User: The target is a MoaD/ThiS family protein from Methanomicrobiaceae.

Target sequence: MVSIEITVFARFKETFGGLRKLEISEDKCRDFSVKDALLKLCSETEGGYEVLFDSDEEILDSVLLMHNKKRISAGDADDIIIQDGDGIVLYPPVSGG

Starting antibody Fv, each chain numbered sequentially: VH: EVQLLQSGAELVRPGALVKLSCKASGFDFTELNIHWVKQRPEQGLEWFGWIIPEIGGAIYDPKFQGKASITADTSSNTAYLQLSSLTSEDTAVYYCAGERFDGTEIQYWGQGTSVTVSS VL: DVLMTQTPLSLPVSLGDQASISCRSSQSLLDYDGNNYLEWYLQKPGQSPKLLIYKASNRFSGVPDRFSGSGSGTDFTLKISRVEAEDLGVYYCFQNRSNILTFGGGTKLEIK

This is the structural model for those sequences.
């Protein structure tokens, strides 16, 4: 069993809460990306999809991500395969734009 | 040159609360990730959390959740560590350590703050 | 948590000897970018830790070339080709790959 944590800040807490734990069976995690983790999070959360993704399944510009300590892009999210004990941080841009 | 200057030694009683500081100079504080590391007497190093300067929120080792509170004040270039409900297990040297946001290696270390919890 | 196991715990040497310290992680430190996120630190008595090696094999600025790091995945080695008195202290490996970062237990390099 692979376990990861998603830490959620700011306005995204209203949809997802502050901390979410996801469990993935090890035989399914070989190609399981950061983006797949976000999709799984959304599948378990009413209204989650529209908060993170557009209609083309692209991560919205209003969504910033970290994988462990690294800030990552939407493209990186699709390419990074998660491992047991990984963390994802999910937050909006902090400037008042 | 980047420097991390930590606050002075603390001698406190069990059950007390202490707040330690770590002031950065020589670099834009908002571009440093600040980590905290504990070292008990005659023992090894134990990482327990870091602060994300862009958000002002922290990530913790679960073993330290509720014990430690990590914050920052960007206006004073200072990170803080608050330790609550102190016991003899909290007697240690506490280091702050810095990593550039565009790097991965933790390369800047404060001098450490000694905290002694005595009854 | 990623468990980091160092061996030996104590390594007595004579000055001028080669020293070798092993670090094993409970899961791979190899990341998507092809780097192994393993660091080595030296802590001399009464001092803060100092970075020696990052990304498994890169010497940090100012570190003498007698220090070398190697390994990939879960098995890593720090070597000192000719130990000098200034090299004495406790060496720690440290994984910087996961959400919760972890040190190895340390290896004390001391004069025999």
């Amino acid at each position: 069993m692979v376990s990861i944590e998603i830490t959620v800040f700011a306005r995204f807490k209203e949809t997802f809460g502050g901390l979410r734990k996801l469990e993935i069976s090890e035989d399914k995690c070989r190609d399981f990306s950061v983006k797949d983790a976000l999709l799984k999070l959304c599948s378990e959360t009413e209204g989650g999809y529209e908060v993170l993704f557009d209609s083309d399944e692209e991560i919205l510009d209003s969504v910033l991500l970290m994988h462990n300590k690294k800030r990552i892009s939407a493209g990186d999210a699709d390419d990074i395969i998660i491992q047991d004990g990984d963390g994802i941080v999910l937050y909006p841009p902090v400037s008042g734009g | 040159e980047v420097q991390l200057l930590q606050s002075g030694a603390e001698l406190v009683r069990p059950g007390a609360l202490v707040k330690l500081s770590c002031k950065a100079s020589g670099f834009d504080f908002t571009e440093l990730n600040i980590h905290w590391v504990k070292q008990r007497p005659e023992q090894g190093l134990e990482w327990f959390g870091w602060i994300i300067p862009e958000i002002g929120g922290a990530i913790y080792d679960p073993k330290f959740q509720g014990k430690a509170s990590i914050t920052a004040d960007t206006s004073s270039n200072t990170a803080y560590l608050q330790l609550s409900s102190l016991t003899s297990e909290d007697t240690a040297v506490y280091y702050c350590a810095g990593e550039r946001f565009d790097g991965t290696e933790i390369q800047y270390w404060g001098q450490g703050t000694s905290v002694t919890v005595s009854s | 948590d990623v468990l980091m196991t160092q061996t030996p715990l104590s390594l007595p040497v004579s000055l001028g000897d080669q020293a070798s310290i092993s670090c094993r992680s409970s899961q791979s430190l190899l990341d998507y970018d092809g780097n192994n996120y393993l660091e080595w630190y030296l802590q001399k008595p009464g001092q803060s830790p100092k970075l020696l090696i990052y990304k498994a094999s890169n010497r940090f600025s100012g570190v003498p070339d007698r220090f070398s790091g190697s390994g990939s995945g879960t098995d890593f080695t720090l070597k000192i080709s000719r130990v000098e008195a200034e090299d004495l202290g406790v060496y720690y490996c440290f994984q910087n790959r996961s959400n919760i970062l972890t040190f190895g237990g340390g290896t004390k390099l001391e004069i025999k």

Advisor: All structures and binding outcomes here are computed predictions, not measurements.

User: The first round is light-chain S98G/I100L. S98 grazes target N68 and G85, while I100 has no steady contact. What happens?

Advisor: The pair is predicted to be strongly beneficial and becomes the template. G98 lies lightly against target N68, K69, G85 and G87, and L100 brushes E5. Light-chain L30 and D31 gain hydrogen bonds to target Q83 and N68, though other bonds to K70 and N68 disappear. Glycine may let the loop settle closer, but neither edit is tested alone.

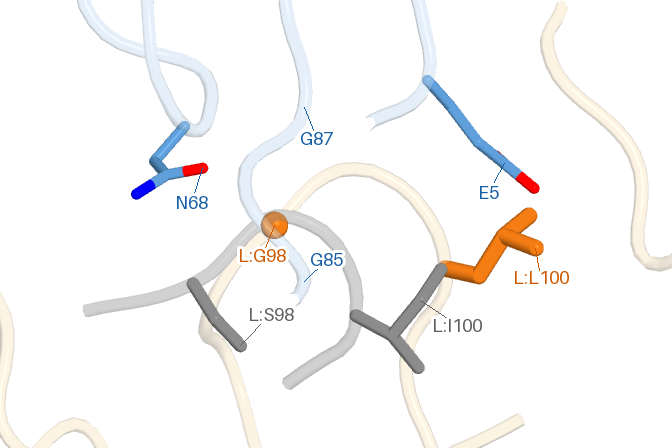
Light-chain S98G/I100L near target E5, N68, G85 and G87, with old side chains gray, new ones orange and target residues blue. Throughout, dashed lines are the polar contacts of just the one model drawn; a bond that most other predictions lack is treated as absent in the text.

User: What about heavy-chain I59H? The isoleucine packs against target T7 and F9.

Advisor: The prediction is strongly deleterious, so the template stays. Histidine only skims target E5 and T7, and heavy-chain E54 loses its salt bridge to target R71. A polar ring probably suits this patch less than a branched hydrocarbon does.

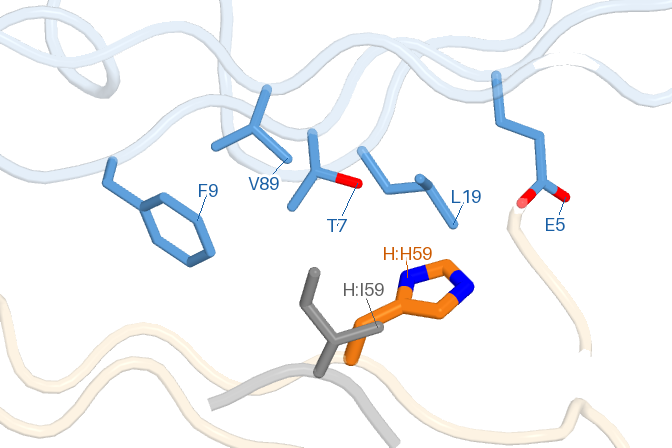
Heavy-chain I59H beside target E5, T7 and F9.

User: Next is light-chain Y32I/Y37W/G98D. Y32 rests on target H67 and I80, with a backbone hydrogen bond to Q83. Y37 grazes target K70, and G98 the surface around N68.

Advisor: This is predicted to be strongly deleterious and is dropped. No reliable binding arrangement emerges, so contacts cannot explain the result or single out an edit.

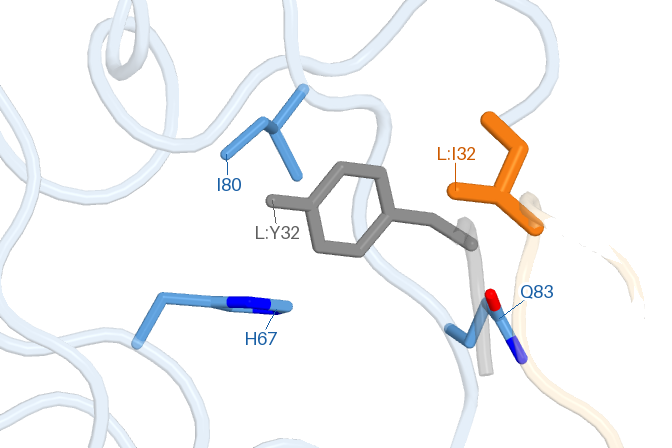
Light-chain Y32I, overlaid on the template's pose, near target H67, I80 and Q83.

User: And heavy-chain N33Y, where the asparagine has no lasting target contact?

Advisor: It is predicted to be beneficial and joins the template. Tyrosine packs against target M66 and K69 and hydrogen-bonds to the K69 backbone, while light-chain Q27 gains a bond to target D84. The ring probably fills unused space, with its hydroxyl reaching a polar partner.

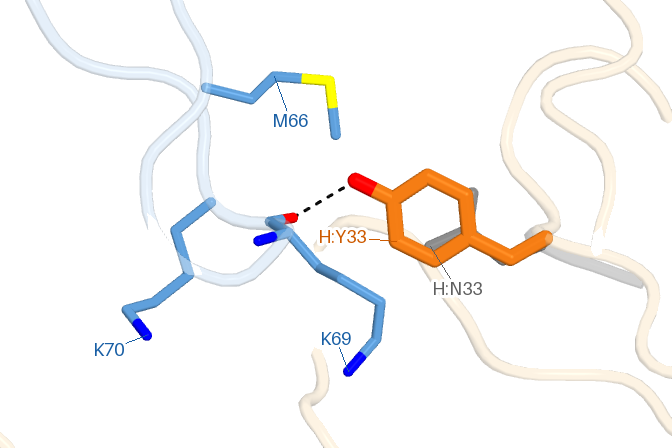
Heavy-chain N33Y beside target M66, K69 and K70.

User: How does heavy-chain A58N with light-chain Y32W fare? A58 brushes target F9, and Y32 contacts target H67, I80 and Q83.

Advisor: The predicted effect is strongly deleterious, and the template stands. Both new residues keep the old contacts. Light-chain Q27 loses its bond to target D84, but that hardly explains so large a drop.

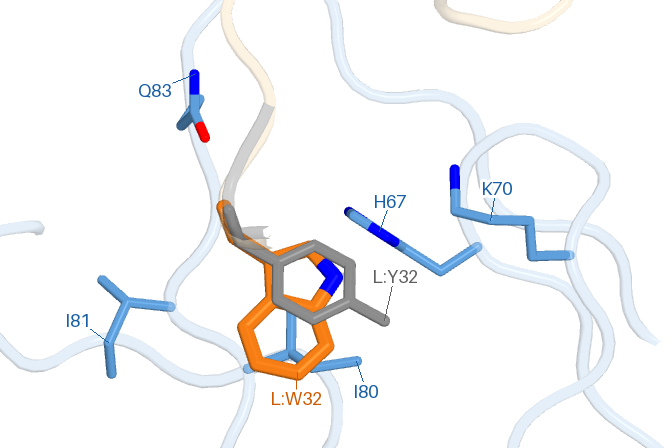
Light-chain Y32W among target H67, I80 and Q83.

User: Take heavy-chain E54A with light-chain D33E. In the template, E54 packs against target V94 and D33 grazes target K70.

Advisor: Together they are predicted to be strongly deleterious, so neither is kept. A54 only brushes V94, E33 has no steady partner, and light-chain D31 loses its bonds to target N68 and K70. Reduced packing or a displaced light-chain loop could outweigh the bonds gained elsewhere.

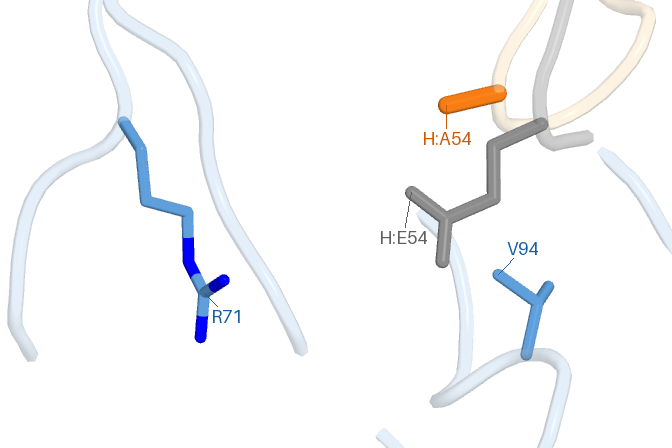
Heavy-chain E54A near target R71 and V94.

User: What of heavy-chain Y33E/W50D? Both aromatics lie against target K69, and Y33 also covers M66.

Advisor: The predictions rate this deleterious, leaving the template unchanged. Both acids form salt bridges with K69, but the aromatic packing goes, as does heavy-chain E99's bridge to that lysine. Crowding acids around one charge seems a poor trade for enclosing its hydrocarbon stem.

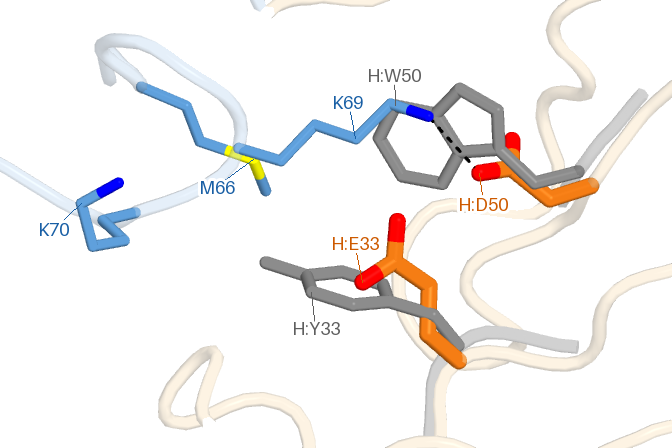
Heavy-chain Y33E/W50D near target M66, K69 and K70.

User: Now heavy-chain I55N with light-chain Y37N. I55 nestles against target F9, Y91 and V94, while Y37 skims target K70.

Advisor: This pair is set aside, with a strongly deleterious prediction. N55 retains only Y91, N37 makes no steady contact, and light-chain D31 loses its bonds to target N68 and K70. Asparagine plausibly covers the hydrophobic patch poorly, though either edit could be responsible.

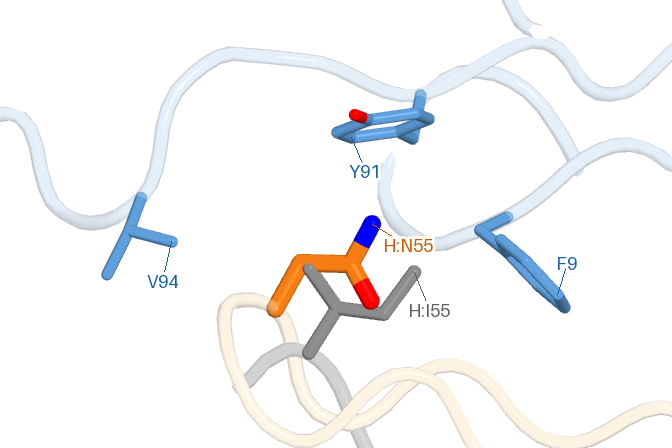
Heavy-chain I55N beside target F9, Y91 and V94.

User: Heavy-chain E31K/P53V/Q107E changes residues with no steady target contact. What is the outcome?

Advisor: The combination is predicted to be beneficial and becomes the template. The new residues make no steady contact either, so the interface does not explain the gain. Loop shape or charge distribution might contribute.

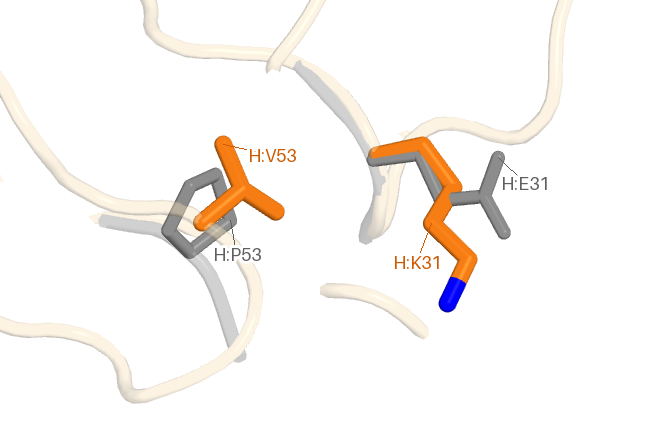
Heavy-chain E31K/P53V, with no target residue close enough to draw.

User: How about heavy-chain I59F with light-chain Y32L? I59 sits on target T7 and F9, and Y32 on target H67 and I80, bonding to Q83 through its backbone.

Advisor: A strongly deleterious effect is predicted, so the template holds. F59 adds target V89, while L32 trades target H67 and I80 for I81 and Q83. Light-chain G98 loses a backbone hydrogen bond to target N68, suggesting that the altered packing shifts the fit.

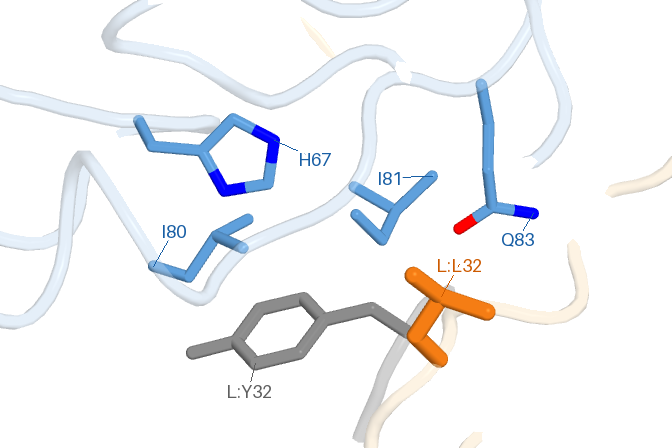
Light-chain Y32L among target H67, I80, I81 and Q83.

User: Consider heavy-chain I52A with light-chain D33E. I52 packs against target M66, and D33 lightly touches target K70.

Advisor: These are predicted to be strongly deleterious and are not kept. A52 still meets M66, but E33 has no steady contact. Light-chain D31 loses its bond to target N68, and Y32 leaves target H67. Both rounds containing D33E disturb this loop, which makes it a suspect without isolating it.

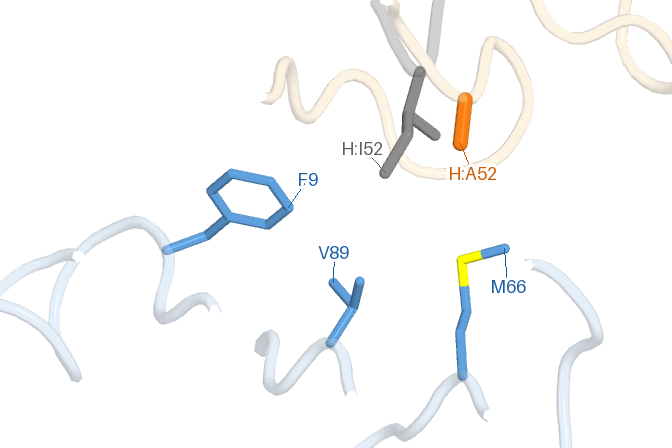
Heavy-chain I52A near target F9, M66 and V89.

User: What does light-chain G98P do? The glycine's backbone hydrogen-bonds to target N68.

Advisor: Proline is predicted to be deleterious, so glycine stays. P98 grazes target N68, K69, G85 and G87 without that bond. Its rigid ring and missing backbone NH are likely reasons.

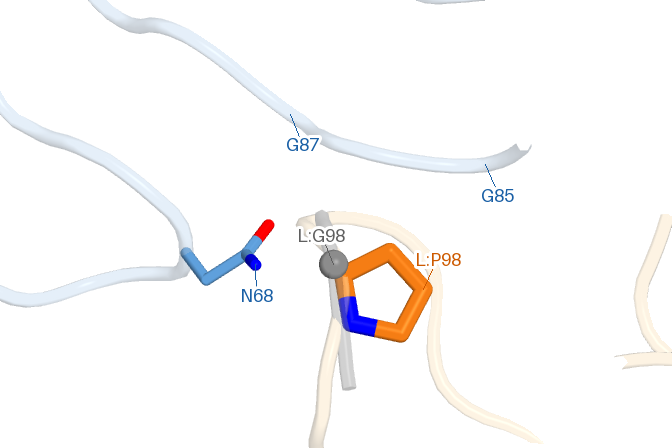
Light-chain G98P beside target N68, G85 and G87.

User: Next, heavy-chain Y33F/I59F with light-chain N96S. Y33 and N96 hydrogen-bond to target K69, Y33 also packs against it and M66, and I59 covers target T7 and F9.

Advisor: The prediction comes out strongly deleterious, and the template remains. F33 keeps only M66, S96 merely brushes K69, and F59 again adds target V89. Light-chain G98 also loses its bond to target N68. Losing the hydrogen bonds to K69 probably matters, although the edits cannot be separated.

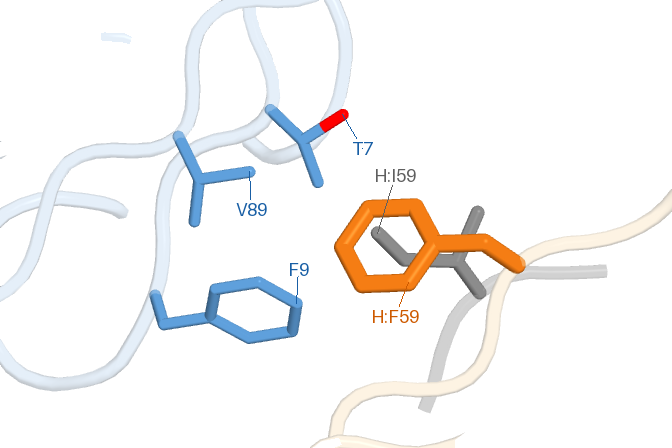
Heavy-chain I59F against target T7, F9 and V89.

User: And heavy-chain G57D with light-chain D31S/N96D? G57 skims target F9, D31 hydrogen-bonds to target N68 near the like-charged D86, and N96 bonds to target K69.

Advisor: This set is predicted to be strongly deleterious and is discarded. D96 gains a salt bridge to K69, but S31 gives up N68 and only grazes target Q83, while D57 presses against F9. The lost bond, or a charge against a hydrophobic ring, may outweigh the bridge.

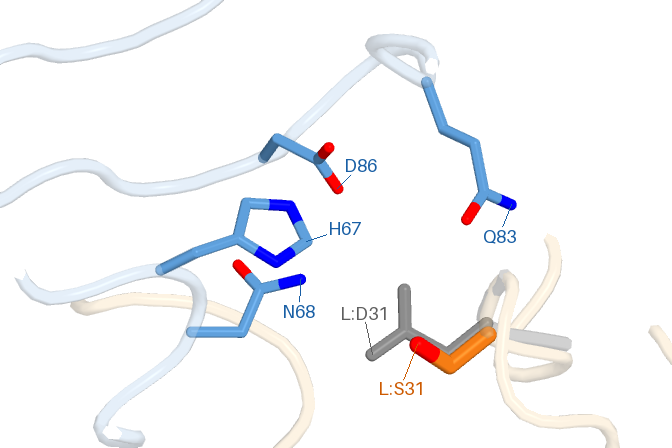
Light-chain D31S near target N68, Q83 and D86.

User: What about light-chain N99K? The asparagine packs against target G87.

Advisor: It is predicted to be deleterious, so the template is retained. Lysine keeps G87 and forms a salt bridge with target E5. However, light-chain D31 and G98 lose their bonds to target N68, and heavy-chain I59 leaves target T7. Accommodating the longer side chain may pull the binder out of register.

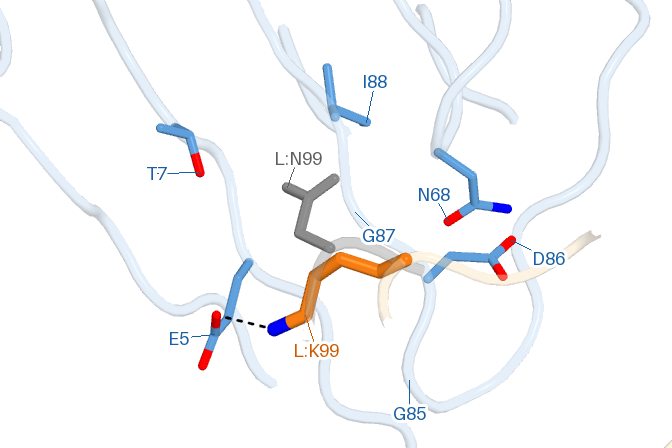
Light-chain N99K near target E5, N68 and G87.

User: Which design is best overall, and what does this target want?

Advisor: The best carries heavy-chain E31K/N33Y/P53V/Q107E and light-chain S98G/I100L. It is predicted to bind far better than the start, with a confidently modelled interface.

Its sequence: VH: EVQLLQSGAELVRPGALVKLSCKASGFDFTKLYIHWVKQRPEQGLEWFGWIIVEIGGAIYDPKFQGKASITADTSSNTAYLQLSSLTSEDTAVYYCAGERFDGTEIEYWGQGTSVTVSS VL: DVLMTQTPLSLPVSLGDQASISCRSSQSLLDYDGNNYLEWYLQKPGQSPKLLIYKASNRFSGVPDRFSGSGSGTDFTLKISRVEAEDLGVYYCFQNRGNLLTFGGGTKLEIK

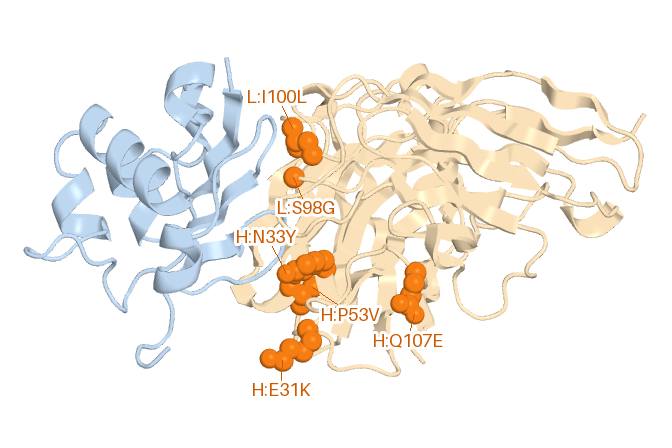
The final complex, with the target pale blue, the binder pale orange and side chains that differ from the start as orange spheres.

The predictions favor surrounding target K69 with aromatics at heavy-chain Y33 and W50, a salt bridge from heavy-chain E99 and a hydrogen bond from light-chain N96. Branched hydrophobic residues at heavy-chain I52, I55 and I59 cover target M66, F9, Y91 and T7.

They also favor flexible light-chain G98 and acidic D31 bonding to target N68, and compact N99 against target G87. Light-chain Y32 supplies a ring for target H67 and I80, and R97 a positive charge for target D86.

They disfavor histidine at heavy-chain 59, proline at light-chain 98, lysine at light-chain 99, and acids replacing both aromatics around target K69. New salt bridges that come at the cost of packing or the bonds to target N68 are predicted to be a poor exchange.